# Fitting an antibody to a YmaF family protein

The antibody Fv covers a surface made mostly of loops on its target, a YmaF family protein from Eubacteriales. The site takes in the N-terminus, a phenylalanine-rich loop and parts of neighbouring loops and strands.

Target sequence: MVNHYHFYKFNSLTGEKHSHRLTGYTEYMFGIGLFHFHVYFGTTSFNGHYHIYSGITGLPIKTAHGHKHKIAGRLNMANSHCHYYENYTHENIECTGGKILKRVLS

Starting Fv: VH: QVQLVQSGAEVKKPGSSVKVSCKASGGNFRFWLIHWVRQAPGQGLEWMGIIIPRNGEAYYNQRFKGRVTITADESTSTAYMELSSLRSEDTAVYYCARLPQYGGGEYDGDVWGQGTLVTVSS VL: DIVMTQTPLSLSVTPGQPASISCRSSQSLLDDTGTNQVHWYLQKPGQSPQLLIYEASNRASGVPDRFSGSGSGTDFTLKISRVEAEDVGVYYCMQTYSEQITFGQGTKLEIK

This is the structural model for those sequences.
Amino acid sequence: MVNHYHFYKFNSLTGEKHSHRLTGYTEYMFGIGLFHFHVYFGTTSFNGHYHIYSGITGLPIKTAHGHKHKIAGRLNMANSHCHYYENYTHENIECTGGKILKRVLS
Amino acid sequence: QVQLVQSGAEVKKPGSSVKVSCKASGGNFRFWLIHWVRQAPGQGLEWMGIIIPRNGEAYYNQRFKGRVTITADESTSTAYMELSSLRSEDTAVYYCARLPQYGGGEYDGDVWGQGTLVTVSS
Amino acid sequence: DIVMTQTPLSLSVTPGQPASISCRSSQSLLDDTGTNQVHWYLQKPGQSPQLLIYEASNRASGVPDRFSGSGSGTDFTLKISRVEAEDVGVYYCMQTYSEQITFGQGTKLEIK
Repeated sequence: MVNHYHFYKFNSLTGEKHSHRLTGYTEYMFGIGLFHFHVYFGTTSFNGHYHIYSGITGLPIKTAHGHKHKIAGRLNMANSHCHYYENYTHENIECTGGKILKRVLS
Repeated sequence: QVQLVQSGAEVKKPGSSVKVSCKASGGNFRFWLIHWVRQAPGQGLEWMGIIIPRNGEAYYNQRFKGRVTITADESTSTAYMELSSLRSEDTAVYYCARLPQYGGGEYDGDVWGQGTLVTVSS
Repeated sequence: DIVMTQTPLSLSVTPGQPASISCRSSQSLLDDTGTNQVHWYLQKPGQSPQLLIYEASNRASGVPDRFSGSGSGTDFTLKISRVEAEDVGVYYCMQTYSEQITFGQGTKLEIK
């Protein structure tokens, strides 16, 4: 599998009558073939406060045009509470150098 | 220097269990994928399963039918493989390994433990 | 499970001569990104296995350039352009295409 990363953008599960947006790009893959995952981390959108988060994705889930990964976990404690999140990445984004060179040479 | 060091050889009776340890040093264990592979005397390699230490998720070769349990302890950088209901056919050298993988951008080569001989005899 | 079939199972080679080992899978190992999920290992006598080739054709760090891998889909080949005494051991192909990782039976290489 060509080395790659994923975009993600989703809201945390609603808790304390609000939620936060998680948006970012994962790190490049850890592993090889079907046994790989991605590290992710960041800060949520501001909604009077924000949360720090980090984690690893689940294993690949096949899609029509590639694969995606489950992202699930708990936001770090902030403002005396935390939120849970559960969603998926977008499909894999591969290194453009190899793909671009392939198109140019063909 | 990245290393995987396994526990010593064991002699077991049929029907018992064995637990082999695999301690990592010199790397970031929590982001590794640790595989277990065994080799019976004079035989080929057989994949047993894998663990992702960061989240504790393990995946198994279905041929072992629930006899294998793979765990990891991030605080000690140690993975474990336990094989239950031992039979004489389970006599083998058991290896832990970080098989070839990408490590967040760069390709990482493989790292193998030295192997642990488990002898099952009555 | 994906069956990996190696031929020959045993190979005796005069030093300096080429060697070729075949690995055939029961299904295609070419993934959606155009990468063949097959790897080659050498286990020297008394040692743990060591990686030679990953993803069908890439040499691992420190592997001499006399080792090369080729093939796609279901048929893969490991070639040694000039066999040396240190190449003695058992060669395995391994697939990471499925969640059930499997090895070939192994090919024992000996010096004639």

Nothing here has been measured: all structures and effects on binding are a model's predictions. HC and LC mark the binder's heavy and light chains, numbered sequentially along each; residues without a prefix belong to the target. Each candidate is built on and compared with the reference, the best design so far.

## 1. HC G105S

In CDR-H3, the HC G105 backbone hydrogen-bonds to N3. What does serine do here?

Result: Predicted binding is about the same. The serine only grazes N3 and Y28, while HC G104 takes over the hydrogen bond.

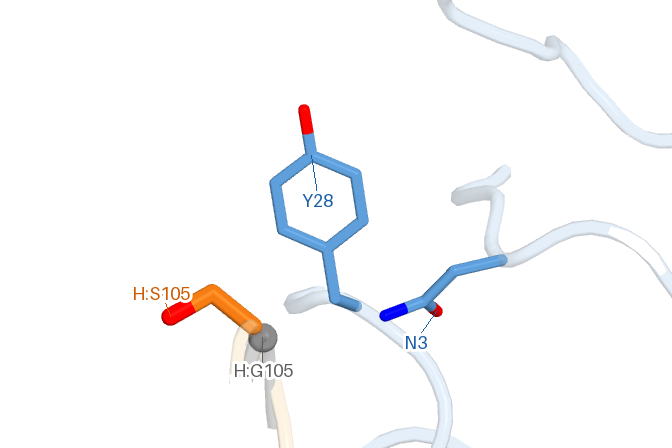
HC G105S near N3 and Y28, with the old residue gray, the new orange and the target blue. Each close-up shows one of several predicted models, with close polar atoms joined by dashes; only those that persist from model to model count as bonds in the text.

## 2. HC I50L/I52L

These CDR-H2 isoleucines rest against F35 and F37, respectively. How does leucine compare?

Result: The candidate is predicted to bind worse. No reliable pose emerges, so contacts cannot explain why or single out either mutation.

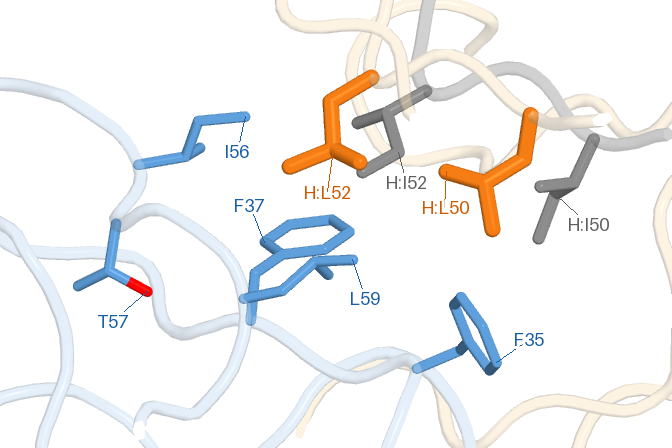
HC I50L/I52L near F35, F37 and L59.

## 3. HC F31Y/LC T33Q

HC F31 touches F30 and V39. LC T33 touches M1, V2 and E94 and hydrogen-bonds to the V2 backbone. What if both grow?

Result: The pair is predicted to be harmless, but no better. Tyrosine adds F37 and I56, while glutamine loses E94 and the hydrogen bond, so the effects may cancel.

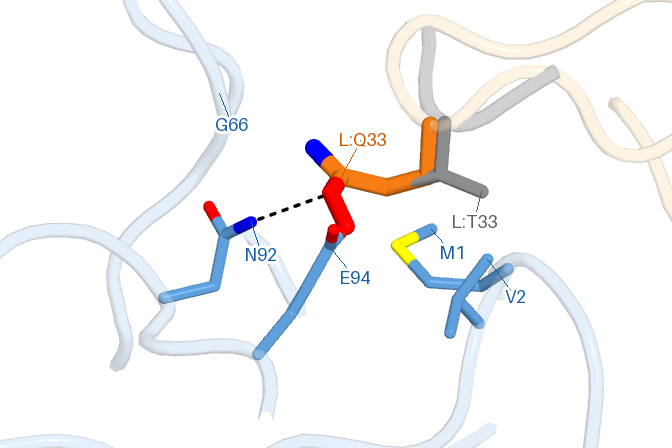
LC T33Q beside M1, V2 and E94.

## 4. HC I52M

HC I52 lies against F37. How does flexible methionine fare?

Result: Predicted binding hardly changes. Methionine also reaches L59, but HC Y59 and LC E99 lose F35, perhaps an even trade.

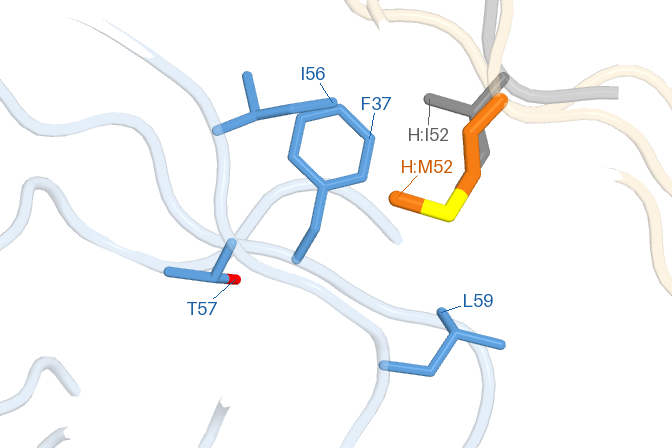
HC I52M beside F37 and L59.

## 5. HC F31Y

What if tyrosine replaces HC F31, the CDR-H1 contact for F30 and V39, on its own?

Result: This is a better predicted binder and becomes the reference. The ring keeps both partners and adds F37 and I56, probably covering the hydrophobic patch more fully. This suggests that LC T33Q offsets the benefit in candidate 3.

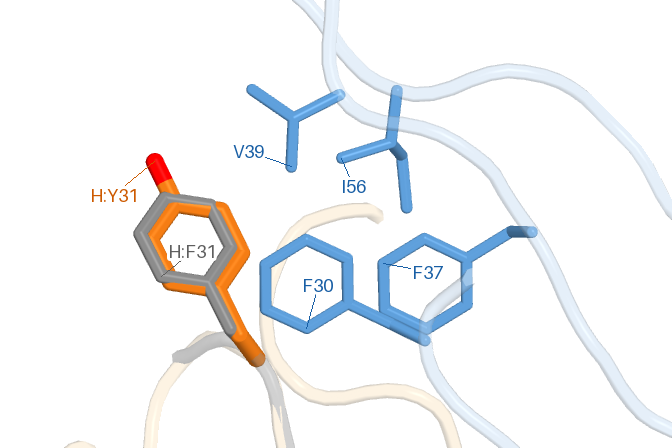
HC F31Y among F30, F37, V39 and I56.

## 6. HC G105S

HC G105 now only brushes N3, Y28 and M29. What does serine do in this setting?

Result: Predicted binding stays level. Serine settles against Y28, but HC Y102 loses I32.

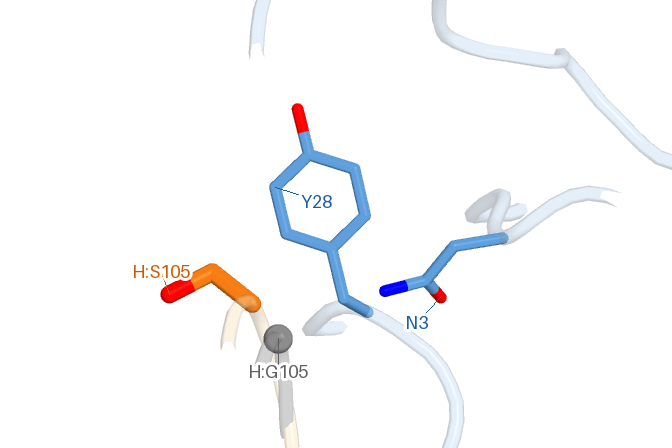
HC G105S beside N3 and Y28.

## 7. LC T33W

In CDR-L1, LC T33 meets M1, V2 and E94. What happens with tryptophan?

Result: The mutation is predicted to weaken binding. Tryptophan touches M1 and G66, but the V2 hydrogen bond goes, and LC D32 trades G66 and its H67 hydrogen bond for a K62 salt bridge. The bulky ring probably displaces its neighbour.

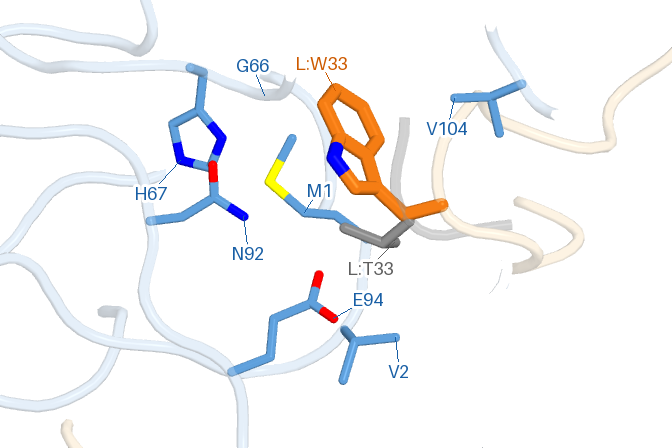
LC T33W near M1, V2, G66 and H67.

## 8. HC G103I/LC Y97E

HC G103 in CDR-H3 skims M29 and F30, and LC Y97 in CDR-L3 skims L34. What follows from replacing both?

Result: Predicted binding is stronger, and both mutations enter the reference. Isoleucine lies against F30, and glutamate forms a salt bridge with K62. Hydrophobic burial, charge pairing or both could be responsible.

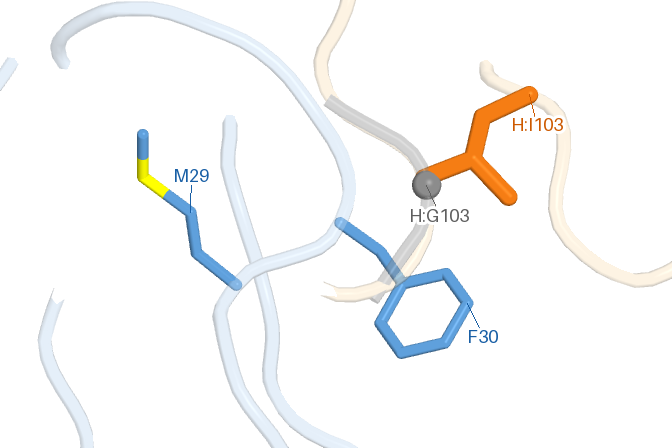
HC G103I beside M29 and F30.

## 9. HC G105S

HC G105 now shares a backbone hydrogen bond with M29. Does serine matter here?

Result: No clear change in binding is predicted, so glycine stays. A Y28 contact replaces the M29 bond and may compensate for it.

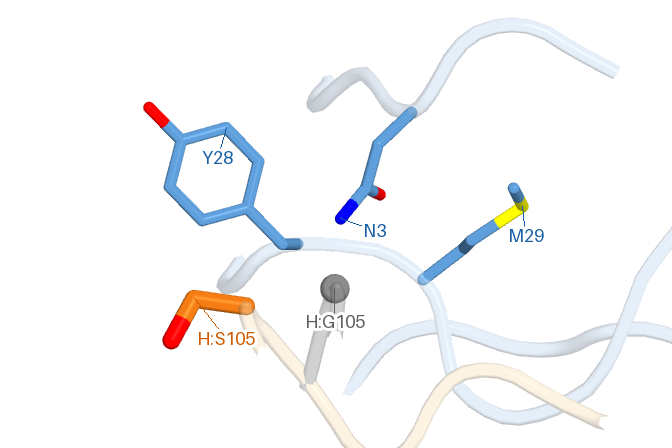
HC G105S with N3, Y28 and M29.

## 10. LC Q37Y

LC Q37 in CDR-L1 touches G33 and hydrogen-bonds to its backbone. How does tyrosine compare?

Result: It is predicted to bind far worse. Tyrosine still touches G33 but bonds to the M1 backbone instead. LC D31 loses its packing against M1, and LC D32 loses G66 and the H67 backbone bond, suggesting that the ring pushes CDR-L1 out of place.

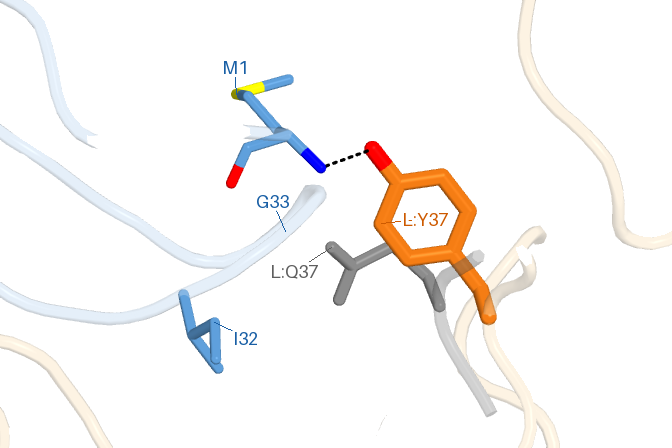
LC Q37Y near M1, I32 and G33.

## 11. HC Y102H/LC T33Y

HC Y102 in CDR-H3 contacts M29 and I32 and pairs backbones with G31, while LC T33 bonds to V2. What do these two new rings do?

Result: Together they are predicted to be harmful. Histidine keeps the G31 bond but exchanges I32 for N3. Tyrosine leaves V2 and takes over G66 and H67 from LC D32, possibly crowding it as tryptophan seems to. Either mutation could be responsible.

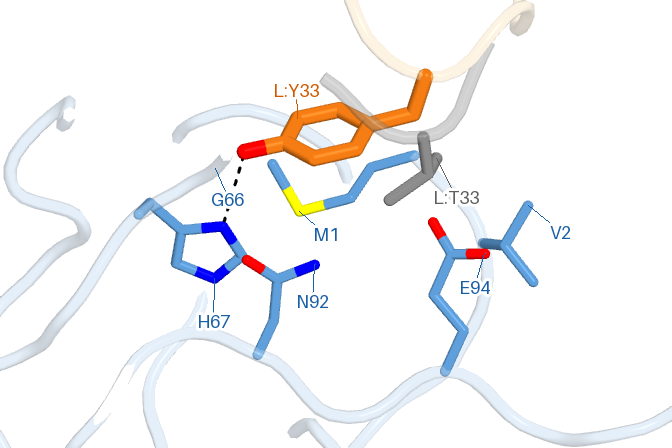
LC T33Y near M1, V2, G66 and H67.

## 12. LC D32A/Q37L

LC D32 touches G66 and hydrogen-bonds to H67, and LC Q37 bonds to G33. What if both become nonpolar?

Result: This is a poorer predicted binder. Alanine makes no lasting contact, leucine scarcely reaches M1 and G33, and the K62 salt bridge disappears. Neither new side chain can hydrogen-bond, a likely cause.

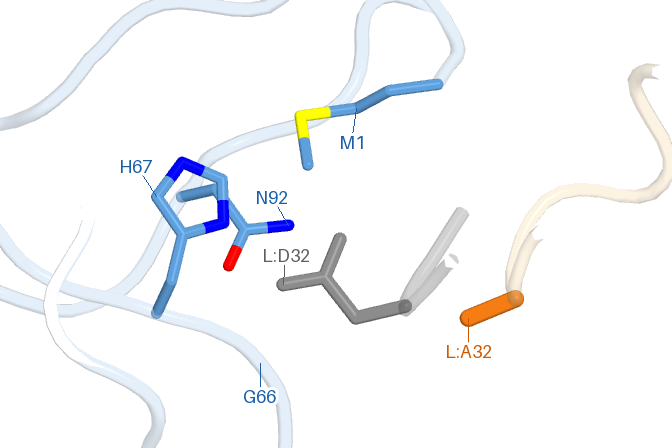
LC D32A beside G66 and H67.

## 13. HC R54I/G105S

HC R54 in CDR-H2 leans on I56, and HC G105 bonds to the M29 backbone. How do isoleucine and serine fare together?

Result: The pair is predicted to strengthen binding and joins the reference. Isoleucine contacts both F37 and I56, and serine meets Y28. Since serine alone is neutral in candidate 9, isoleucine probably drives the gain, suiting this oily patch better than charged arginine.

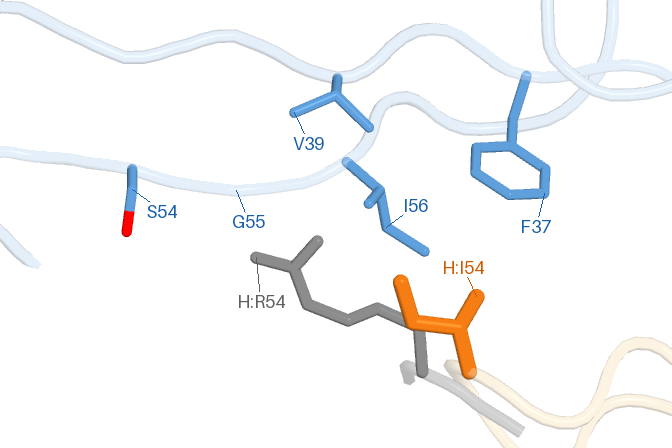
HC R54I near F37, V39 and I56.

## 14. HC S105L/LC S98K

HC S105 touches Y28, while LC S98 in CDR-L3 grazes L34. Do longer side chains matter?

Result: Predicted binding is essentially unchanged. Leucine keeps Y28 and lysine still only grazes L34, so neither finds a new partner.

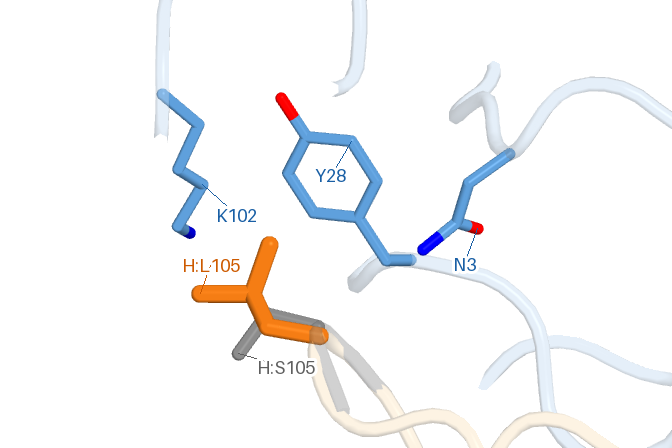
HC S105L near N3, Y28 and K102.

## 15. HC N55S/S105N

HC N55 in CDR-H2 rests on I56, and HC S105 on Y28. What if they swap side chains?

Result: The swap is predicted to be harmless, without displacing the reference. Asparagine retains Y28 and serine nearly loses I56, suggesting that this I56 contact contributes little.

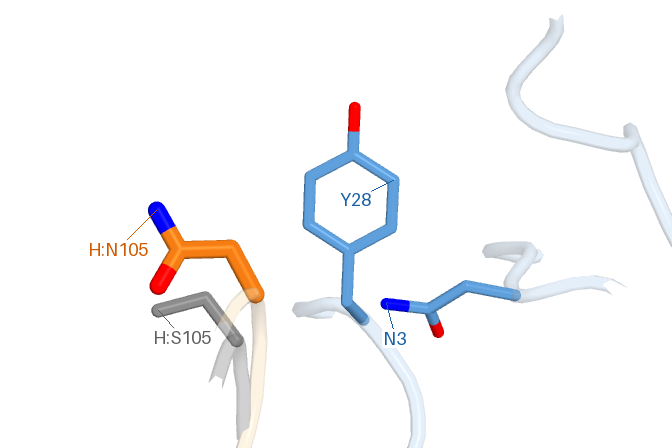
HC S105N beside N3 and Y28.

## 16. HC Y102S/LC T33M

HC Y102 now touches N3, M29 and I32, and LC T33 still bonds to V2. What if the first shrinks and the second lengthens?

Result: Predicted binding is weaker. Serine keeps M29 and the G31 bond but loses N3 and I32. Methionine adds H4 and N92 but gives up the V2 hydrogen bond. Either loss may outweigh the added contacts.

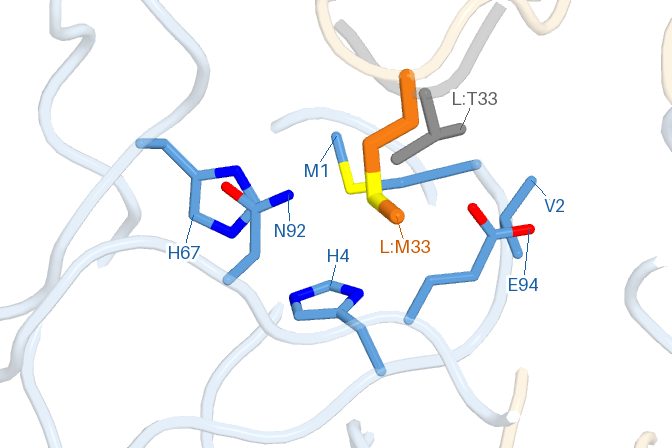
LC T33M among M1, V2, H4, N92 and E94.

## 17. HC G104L/LC D31R

The HC G104 backbone bonds to N3 and M29, and LC D31 to the M1 backbone. What do leucine and arginine bring?

Result: The candidate is predicted to bind worse. Leucine keeps its backbone bonds and adds E27 and F30, but HC S105 loses Y28. Arginine leaves M1 for L34, and LC D32 loses contacts. Crowding in CDR-H3 or the reversed charge in CDR-L1 could explain it.

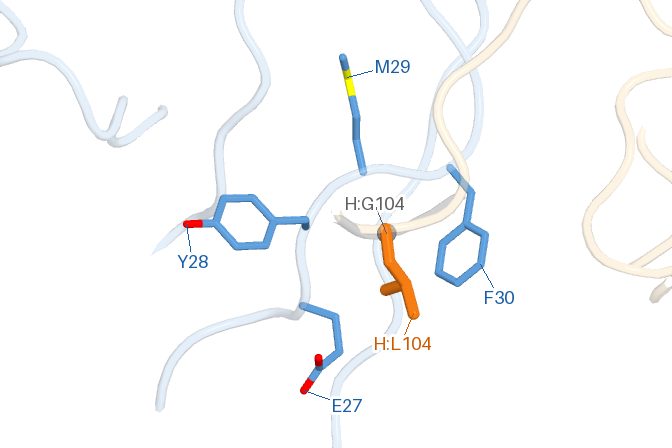
HC G104L along E27, Y28, M29 and F30.

## 18. HC Y31F/N55M

HC Y31 now rests on F30 alone, and HC N55 on I56. What if both lose their polar groups?

Result: Predicted binding is similar, and the reference stands. Phenylalanine adds F37, and methionine moves to F37, G58 and L59. The tyrosine hydroxyl may matter less by now, or methionine may compensate.

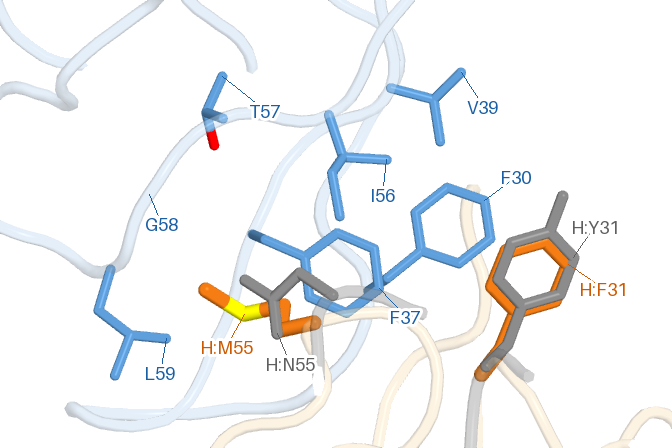
HC Y31F/N55M near F30, F37, I56 and L59.

## What does this target want from a binder?

The best design is candidate 13, carrying HC F31Y/R54I/G103I/G105S and LC Y97E. It is predicted to bind far better than the start, with a confidently modelled interface.

Final Fv: VH: QVQLVQSGAEVKKPGSSVKVSCKASGGNFRYWLIHWVRQAPGQGLEWMGIIIPINGEAYYNQRFKGRVTITADESTSTAYMELSSLRSEDTAVYYCARLPQYIGSEYDGDVWGQGTLVTVSS VL: DIVMTQTPLSLSVTPGQPASISCRSSQSLLDDTGTNQVHWYLQKPGQSPQLLIYEASNRASGVPDRFSGSGSGTDFTLKISRVEAEDVGVYYCMQTESEQITFGQGTKLEIK

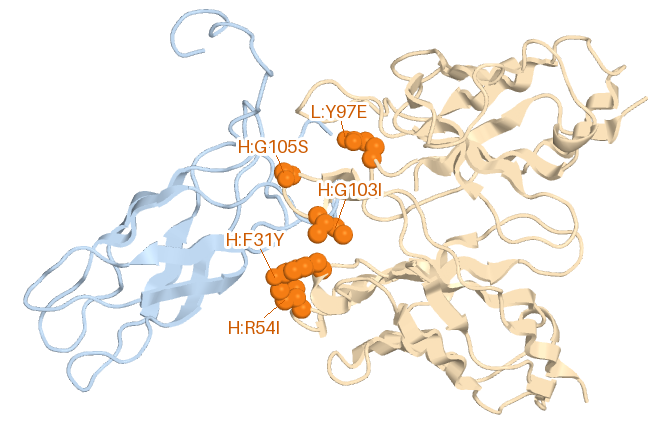
The final complex, with the target pale blue, the binder pale orange and the mutated side chains as orange spheres.

On the heavy chain, the predictions favor hydrophobic cover for F30, F35, F37 and I56: an aromatic ring at HC 31 and isoleucines at HC 50, 52, 54 and 103. They also favor keeping HC Y102 and HC G104, whose backbones pair with G31 and M29. Much of this evidence comes from paired mutations. HC 55 and HC 105 tolerate varied side chains.

On the light chain, they favor modestly sized polar residues facing the N-terminus, G33 and H67: LC D31, LC D32, LC T33 and LC Q37. Glutamate at LC 97 accompanies a gain, although its salt bridge is absent from the final model.

The predictions argue against bulky rings at LC 33 and especially LC 37, leucine at both HC 50 and HC 52, and trading CDR-L1 hydrogen bonds for nonpolar contact.